# A nanobody against an SMI1/KNR4 family protein

The target was an SMI1/KNR4 family protein from Comamonadaceae, possibly a single domain of it, and the binder was a 112-residue nanobody. All structures and outcomes were computed, not measured, with each effect judged by comparing predicted interfaces.

Target sequence: MPFDVDDRFIDAAESDLQTRFPSTYRAAMRKRNGGAVSTPDDDWEIHPVADSSDRKRLARTLSSVVSETLVARDWPGFPQGAVAIANNGAGDLLVFMPKGEDLGAEVFAWRHDSQELDQIAADFSALS

Starting design: EVQLVESGGGLVQAGGSLRLSCVASGIKHGFLFAAWYRQPPGNERDWVATIVLTITEYADSVKGRFTVSRDNAKNTLYLQMNSLEPEDTATYYCWDIYRDIWGQGTLVTVSS

Predicted structure:
């Protein structure tokens, strides 16, 4: 069961990524910092927001949205400016795409082998 | 191969200052989650400071005197140590928490 997360850690993630998360994503992560969601084609593990409020929380959030995005940016064909919010354990990612200085609310699946990018949800709250 | 190399240790009089550096080689994106620990002679390693993204935390014994920072363009983690006391004498280690890699340490000796 994922923990909640304080706004100051979400703010730190936005600052490091130099963007703003969609409001529905922020609201969801505040209440449940991580966990799993399913789409018709796959199951996804949500990258948590790094939470350094204590050692247990930090240890549970090391594979964070920031760290996983920075790693993914080194992969061939990873979309410029995308933020990786989940993985399926097979190299594919759910991402937000940039929209001006912020991130758009739409959730896309990026497939690492084909480089395909497909919108799968209108926003994060549509995932279950 | 990833290596962390601390530097900047030495002998300093009580009340003085030192700046420690920890340079990472073989990493991309710099330090994301990092910490400083210290090991006084004959004792266990004690936590000193942590930096996670923009958030810093400090052990009570060093708050207000020590400052952790980083320059990820240079893959370098810093520890600024002011108002040093003899009790700060230790080998200081940097730890890349995300990659779980430790440096070799740098000795700080604070004389009274």

Residues are numbered sequentially along each chain, not by an antibody scheme.

The starting design met a largely helical surface with all three binding loops. In CDR1, His29 lay against target Leu70 and hydrogen-bonded to its backbone and to Asp74, while Leu32 touched target Ser67, and Phe33 target Ala50 and Leu62. In CDR2, Val52, Leu53 and Ile55 covered target Phe9, Ala12, Asp16, Ser52, Leu58 and Val66. From CDR3, Ile97 reached target Leu58, and Tyr98 target Leu62 and Ser67. Salt bridges joined binder Glu57 to target Arg8 and framework Arg70 to target Asp16.

Each trial altered the parent sequence, the best design up to that point, and only changes that improved on it were carried forward.

## Trial 1: Phe33Met and Tyr98Leu

Both binder rings touched target Leu62, with Phe33 also reaching Ala50 and Tyr98 reaching Ser67. The modelled interaction got stronger, and both changes entered the parent sequence. Met33 and Leu98 each retained only Leu62 as a partner. Aliphatic side chains may fit around that leucine more comfortably than rings, though neither change can be credited separately.

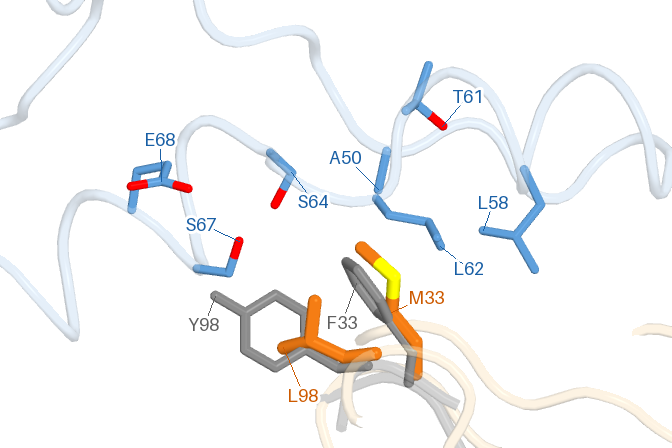
Phe33Met and Tyr98Leu near target Ala50, Leu62 and Ser67, with old side chains gray, new ones orange and target residues blue. Only one of the repeated predictions is pictured each time, with dashes for its possible hydrogen bonds; some don't hold up in repeat predictions, and the text doesn't count them.

## Trial 2: Leu53Tyr and Leu98Tyr

Binder Leu53 lay among target Ala12, Ala13, Asp16 and Val66, and Leu98 against Leu62. The variant ranked lower. Tyr98 recovered the contact with Ser67, while Tyr53 left the two alanines, reached Ala50 and hydrogen-bonded to Ser64 and Ser67. The new bonds may not have repaid the lost nonpolar contact, but restoring Tyr98 could also have been responsible.

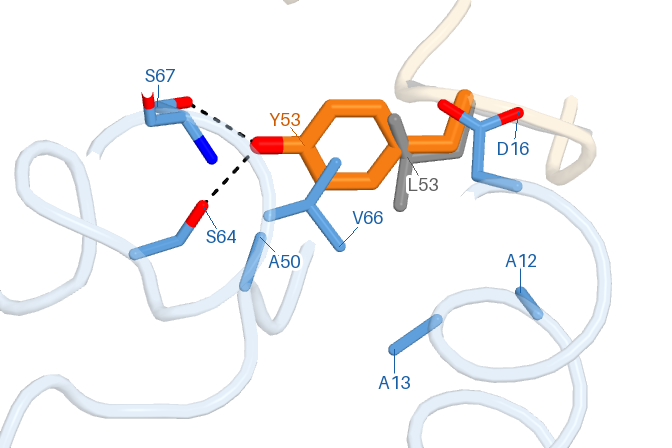
Leu53Tyr with target Ala12, Ala13, Asp16, Ala50, Ser64, Val66 and Ser67.

## Trial 3: Lys28Arg

In the parent sequence, Lys28 of CDR1 formed a salt bridge with target Asp74. With arginine there, the score was essentially unchanged, and lysine stayed. Arg28 made the same bridge, suggesting that either long, positive side chain could serve.

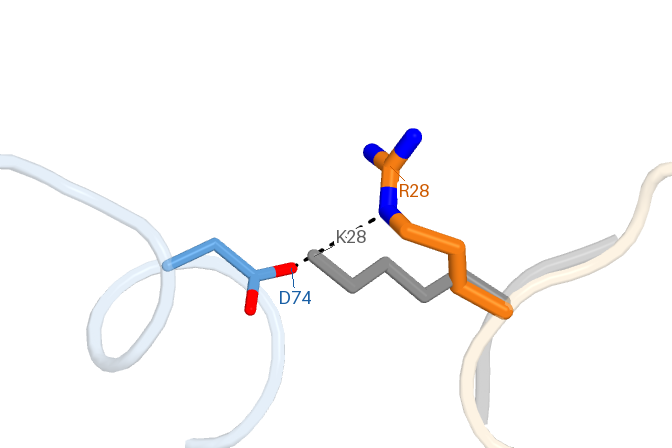
Lys28Arg beside target Asp74.

## Trial 4: Glu57Ser

Binder Glu57 paired with target Arg8. The serine variant ranked far lower, and the prediction no longer placed it reliably on the target. Serine is short and uncharged, so loss of the salt bridge is the likely cause.

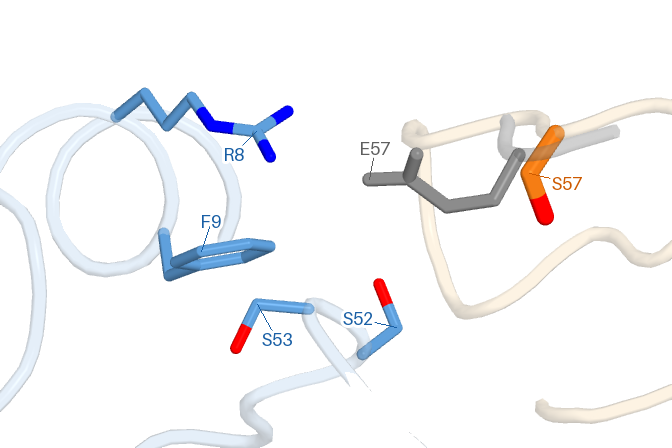
Glu57Ser near target Arg8 and Phe9.

## Trial 5: Thr54Asn

Thr54 of CDR2 only grazed target Ala12 and Ser15. Asparagine proved superior by the score and joined the parent sequence. Asn54 settled against Ala12. Its amide extends slightly farther than threonine's side chain, which may have closed a small gap while keeping the position polar.

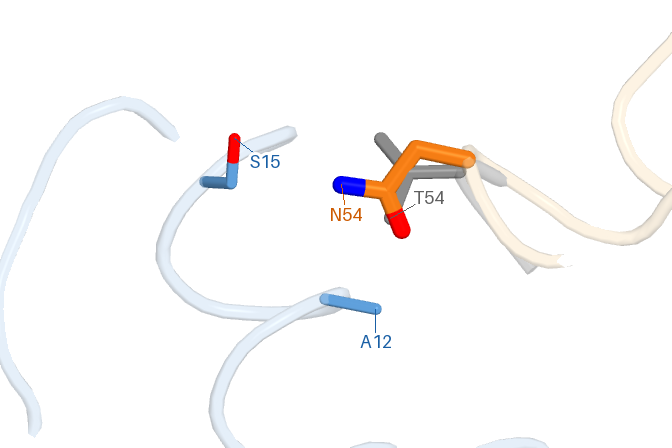
Thr54Asn beside target Ala12 and Ser15.

## Trial 6: Asn54Phe and Leu98Met

Binder Asn54 rested on target Ala12, and Leu98 on Leu62. Replacing both made the modelled interaction much weaker, with no dependable binding mode. A phenyl ring may be too bulky beside Ala12, and methionine may fit Leu62 less snugly, but the two effects could not be separated.

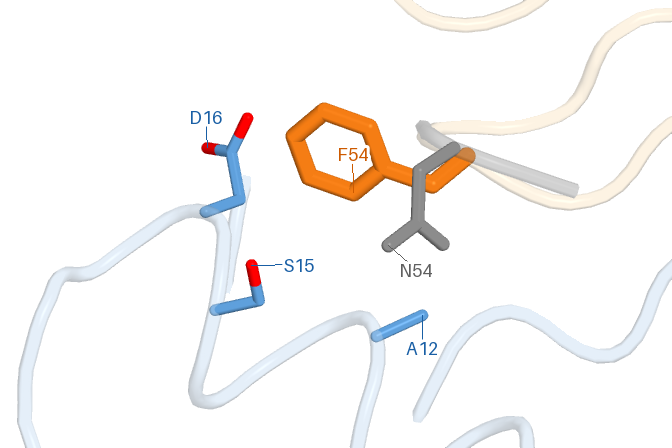
Asn54Phe, overlaid on the parent's pose, with target Ala12, Ser15 and Asp16.

## Trial 7: Ile55Tyr and Ile97Leu

Binder Ile55 touched target Phe9 and Ala12, while Ile97 touched Leu58. By the score this pair was greatly inferior, and its position on the target became uncertain. Tyrosine adds bulk and leucine moves a branch point, so either could have disturbed a close nonpolar fit.

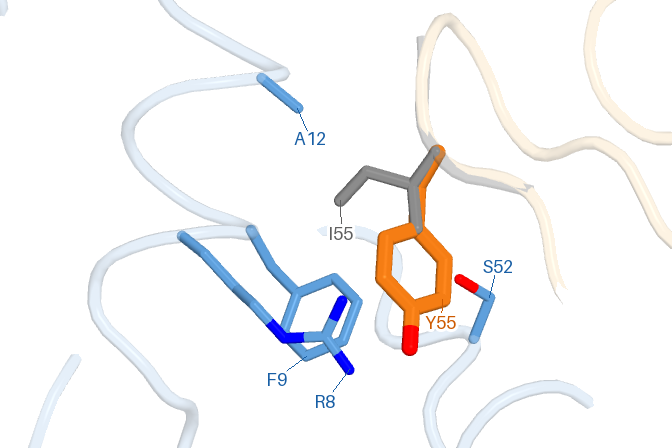
Ile55Tyr, overlaid on the parent's pose, near target Arg8, Phe9 and Ala12.

## Trial 8: Leu53Thr

Binder Leu53 spanned target Ala12, Asp16 and Val66. Threonine dropped the design far down the ranking. Thr53 still met Ala12 and Asp16 but no longer reached Val66, and neighboring Asn54 lost its contact with Ala12. The shorter, more polar side chain probably left this pocket underfilled.

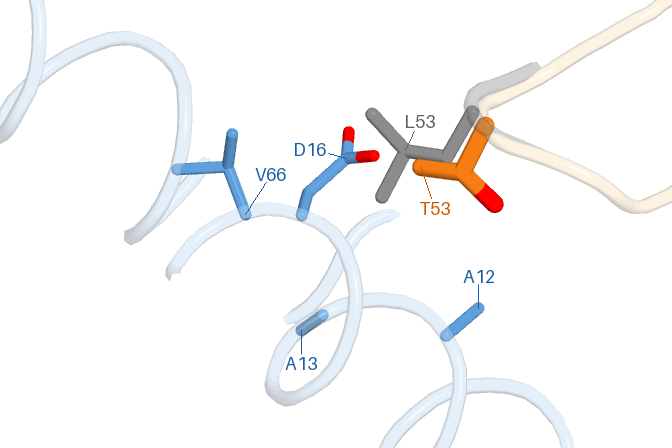
Leu53Thr among target Ala12, Ala13, Asp16 and Val66.

## Trial 9: Asn54Met

This change exchanged the binder amide lying against target Ala12 for a longer, nonpolar chain. The modelled interaction weakened sharply, and no trustworthy arrangement of the complex emerged. With target Ser15 and Asp16 nearby, the spot may suit a compact polar group better than added hydrophobic surface.

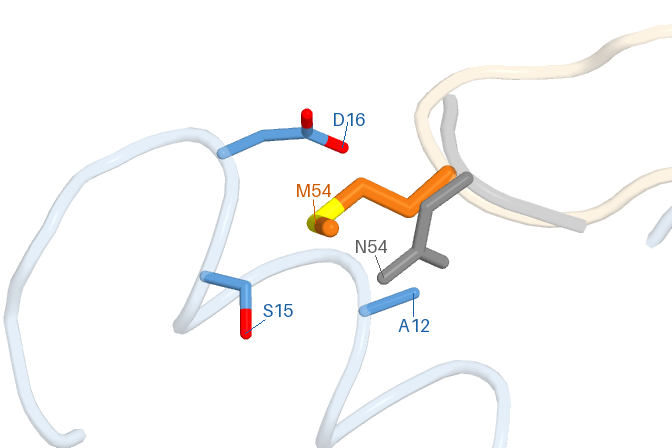
Asn54Met near target Ala12, Ser15 and Asp16.

## Trial 10: Ile97Phe

Ile97 of CDR3 made a nonpolar contact with target Leu58. The phenylalanine variant ranked far below the parent sequence and could not be docked with any certainty. Although both residues are hydrophobic, the space beside Leu58 may not accommodate a broad, rigid ring.

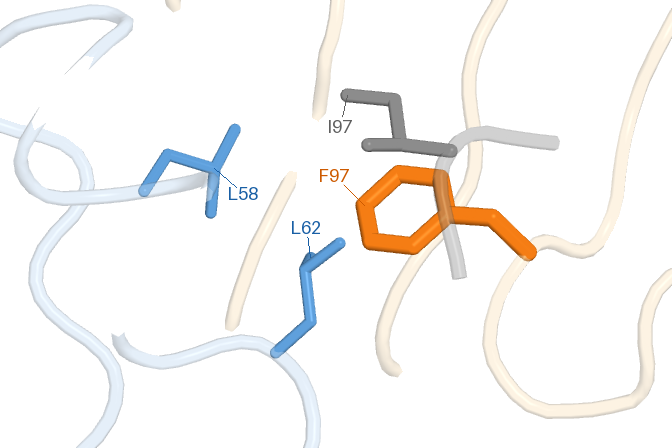
Ile97Phe near target Leu58 and Leu62.

## Trial 11: Thr50Val

Thr50 of CDR2 made only glancing contact with target Leu58. Valine, despite its nearly identical shape, was much inferior by the score and left the binder's placement unresolved. So slight a contact does not explain the result. The threonine hydroxyl may have helped support the binder's own structure.

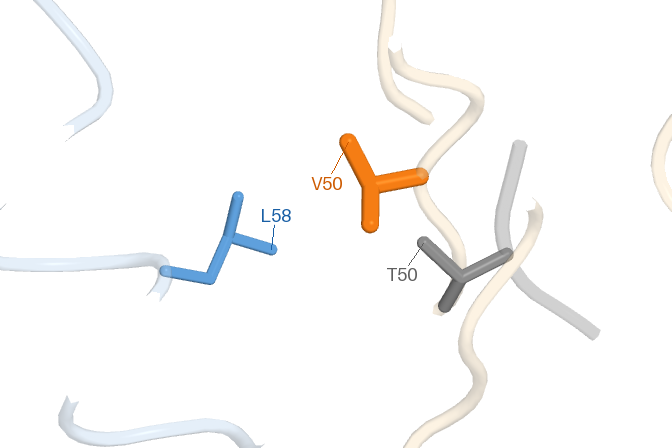
Thr50Val beside target Leu58.

## Trial 12: His29Tyr and Leu53His

Binder His29 touched target Leu70 and hydrogen-bonded to its backbone and to Asp74, while Leu53 met Ala12, Asp16 and Val66. Together the changes gave a much weaker modelled interaction.

Tyr29 kept those hydrogen bonds and spread onto Val71 and Asp74. His53 stayed against Asp16 and Val66 and gained a hydrogen bond to Asp16, but left Ala12. A polar ring in this partly nonpolar pocket is a plausible cause, although Tyr29 was not tested alone.

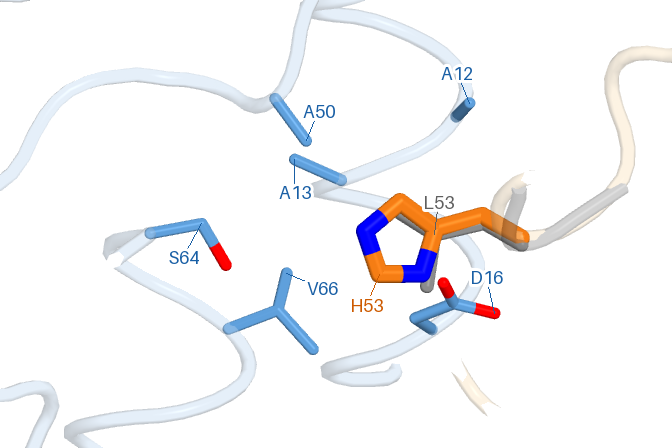
Leu53His among target Ala12, Ala13, Asp16 and Val66.

## Trial 13: Asn54Gly

Here the binder side chain resting on target Ala12 was removed altogether. The design ranked lower. Gly54 had no persistent partner, and Leu53 lost contact with Ala12 and Asp16, although the salt bridge from binder Arg70 to target Asp16 reappeared. Glycine's flexibility may have loosened the loop that positions Leu53.

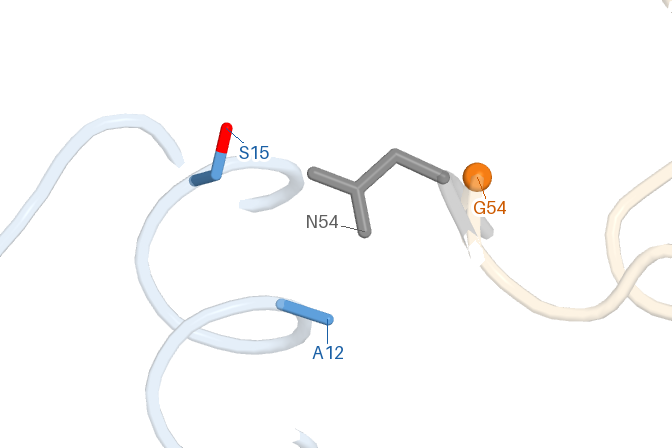
Asn54Gly beside target Ala12 and Ser15.

## Trial 14: Val52Thr and Leu53Tyr

Binder Val52 lay against target Ser52 and Leu58, and Leu53 against Ala12, Asp16 and Val66. The double change was far inferior by the score, and the model found no convincing way to seat it. Threonine would bring a hydroxyl toward Leu58 and tyrosine would enlarge the neighboring position, so either or both may have disrupted the fit.

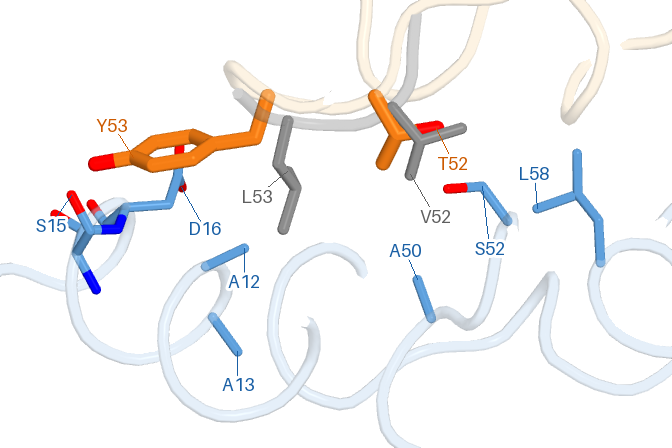
Val52Thr and Leu53Tyr, overlaid on the parent's pose, near target Ala12, Asp16, Ser52 and Leu58.

## Trial 15: Lys28Asn

Binder Lys28 supplied the positive partner for target Asp74. With asparagine, the modelled interaction became much weaker. Asn28 scarcely reached Asp74, and elsewhere Leu53 lost Ala12 while Asn54 gained a hydrogen bond to target Ser15. Since arginine had been tolerated, a positive charge with enough reach appears to be what this position needs.

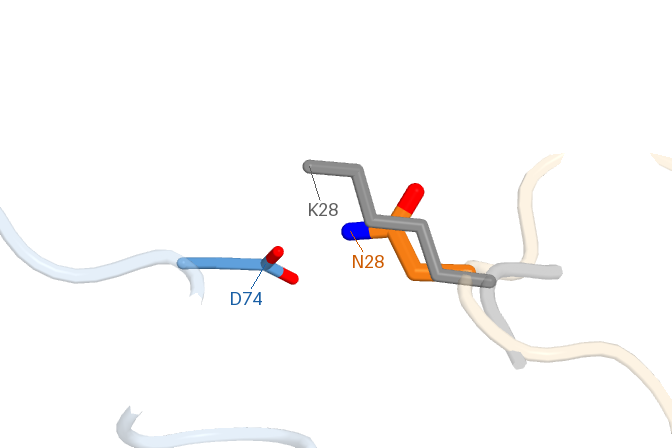
Lys28Asn beside target Asp74.

## Trial 16: Met33Ile and Leu98Met

Binder Met33 and Leu98 both touched target Leu62. Their replacements ranked much lower and yielded no well-defined complex. Both positions stayed nonpolar, which suggests that shape matters around Leu62, though the loss cannot be assigned to one change.

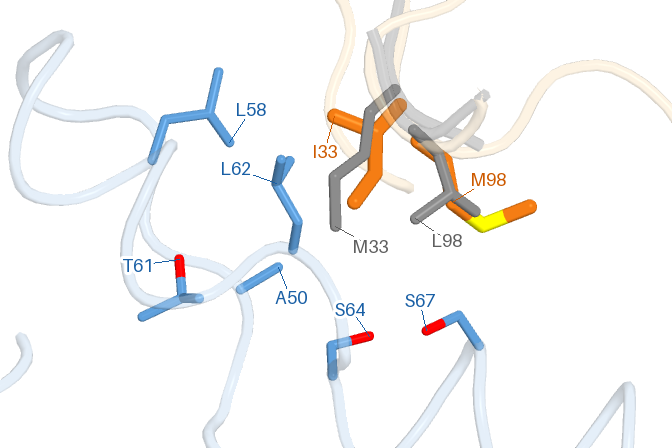
Met33Ile and Leu98Met near target Leu58, Leu62 and Ser67.

## Trial 17: Leu98Val

This trial shortened Leu98, the CDR3 partner of target Leu62. A large fall in rank followed, and the predicted orientation became unreliable. Valine branches nearer the backbone and may not reach Leu62, as both leucine and tyrosine had.

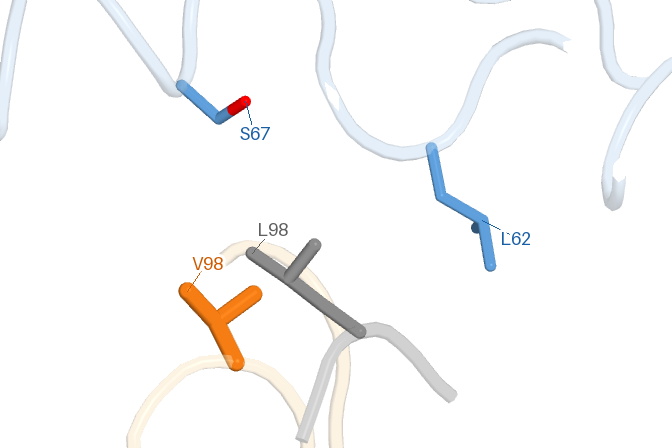
Leu98Val near target Leu62 and Ser67.

## Trial 18: Asn54Phe and Ile55Asn

Binder Asn54 and Ile55 shared target Ala12, with Ile55 also touching Phe9. The modelled interaction was far weaker, and no credible docking remained. The changes put a large ring at a polar spot and an amide at a nonpolar one, and either mismatch could account for the outcome.

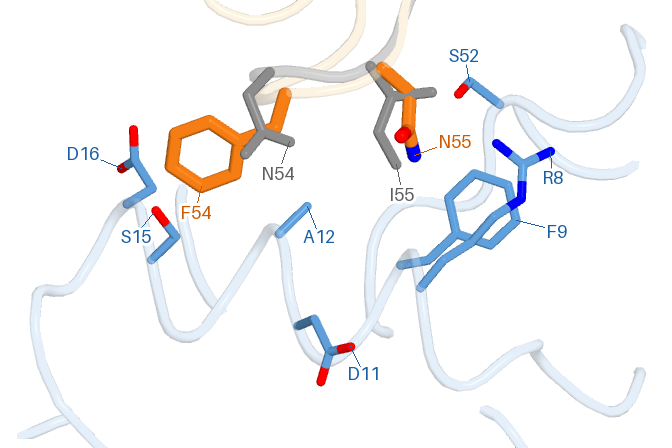
Asn54Phe and Ile55Asn, overlaid on the parent's pose, near target Phe9, Ala12, Ser15 and Asp16.

## The final design

The best design was the one from trial 5, carrying Phe33Met, Thr54Asn and Tyr98Leu. It ranked higher than the starting design, and its interface was predicted with confidence.

Final sequence: EVQLVESGGGLVQAGGSLRLSCVASGIKHGFLMAAWYRQPPGNERDWVATIVLNITEYADSVKGRFTVSRDNAKNTLYLQMNSLEPEDTATYYCWDILRDIWGQGTLVTVSS

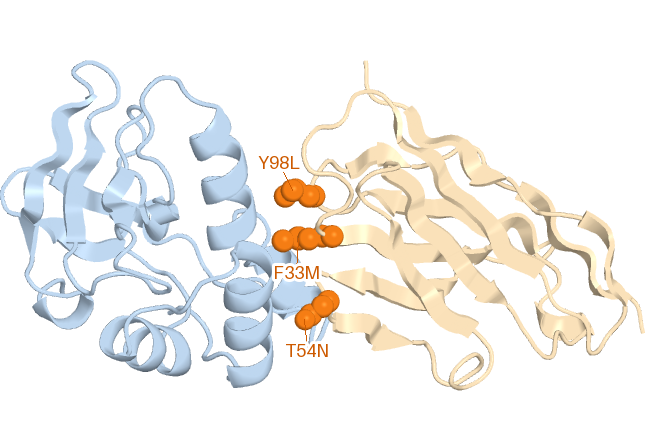
The whole final complex, with the target pale blue, the binder pale orange and the side chains that differ from the start as orange spheres.

## What this target wants from a binder

The predictions favor medium-sized aliphatic side chains in the middle of the interface. Binder Met33 and Leu98 met target Leu62, Val52 and Ile97 met Leu58, Ile55 covered Phe9 and Ala12, and Leu53 bridged Ala12 and Val66. The evidence was clearest for Leu53, Ile97 and Leu98, where single changes were costly, while the others were varied only in pairs.

Around this core, the predictions favor complementary charges: lysine or arginine at binder position 28 for target Asp74, and glutamate at 57 for target Arg8. The compact, polar Asn54 was the best residue tried beside target Ala12. In CDR1, His29 supplied hydrogen bonds to target Leu70 and Asp74 and Leu32 touched Ser67 and Leu70, though neither was tested alone.

Changes to avoid, by the same predictions, are removing the charge at 28 or 57, shortening 53 or 98, placing a ring at 97, using glycine or a long hydrophobic residue at 54, and replacing Thr50 with valine. Rings at 53, 54 and 55 appeared only in lower-ranking pairs and deserve caution. Extra hydrogen bonds did not rescue variants that gave up close nonpolar contact.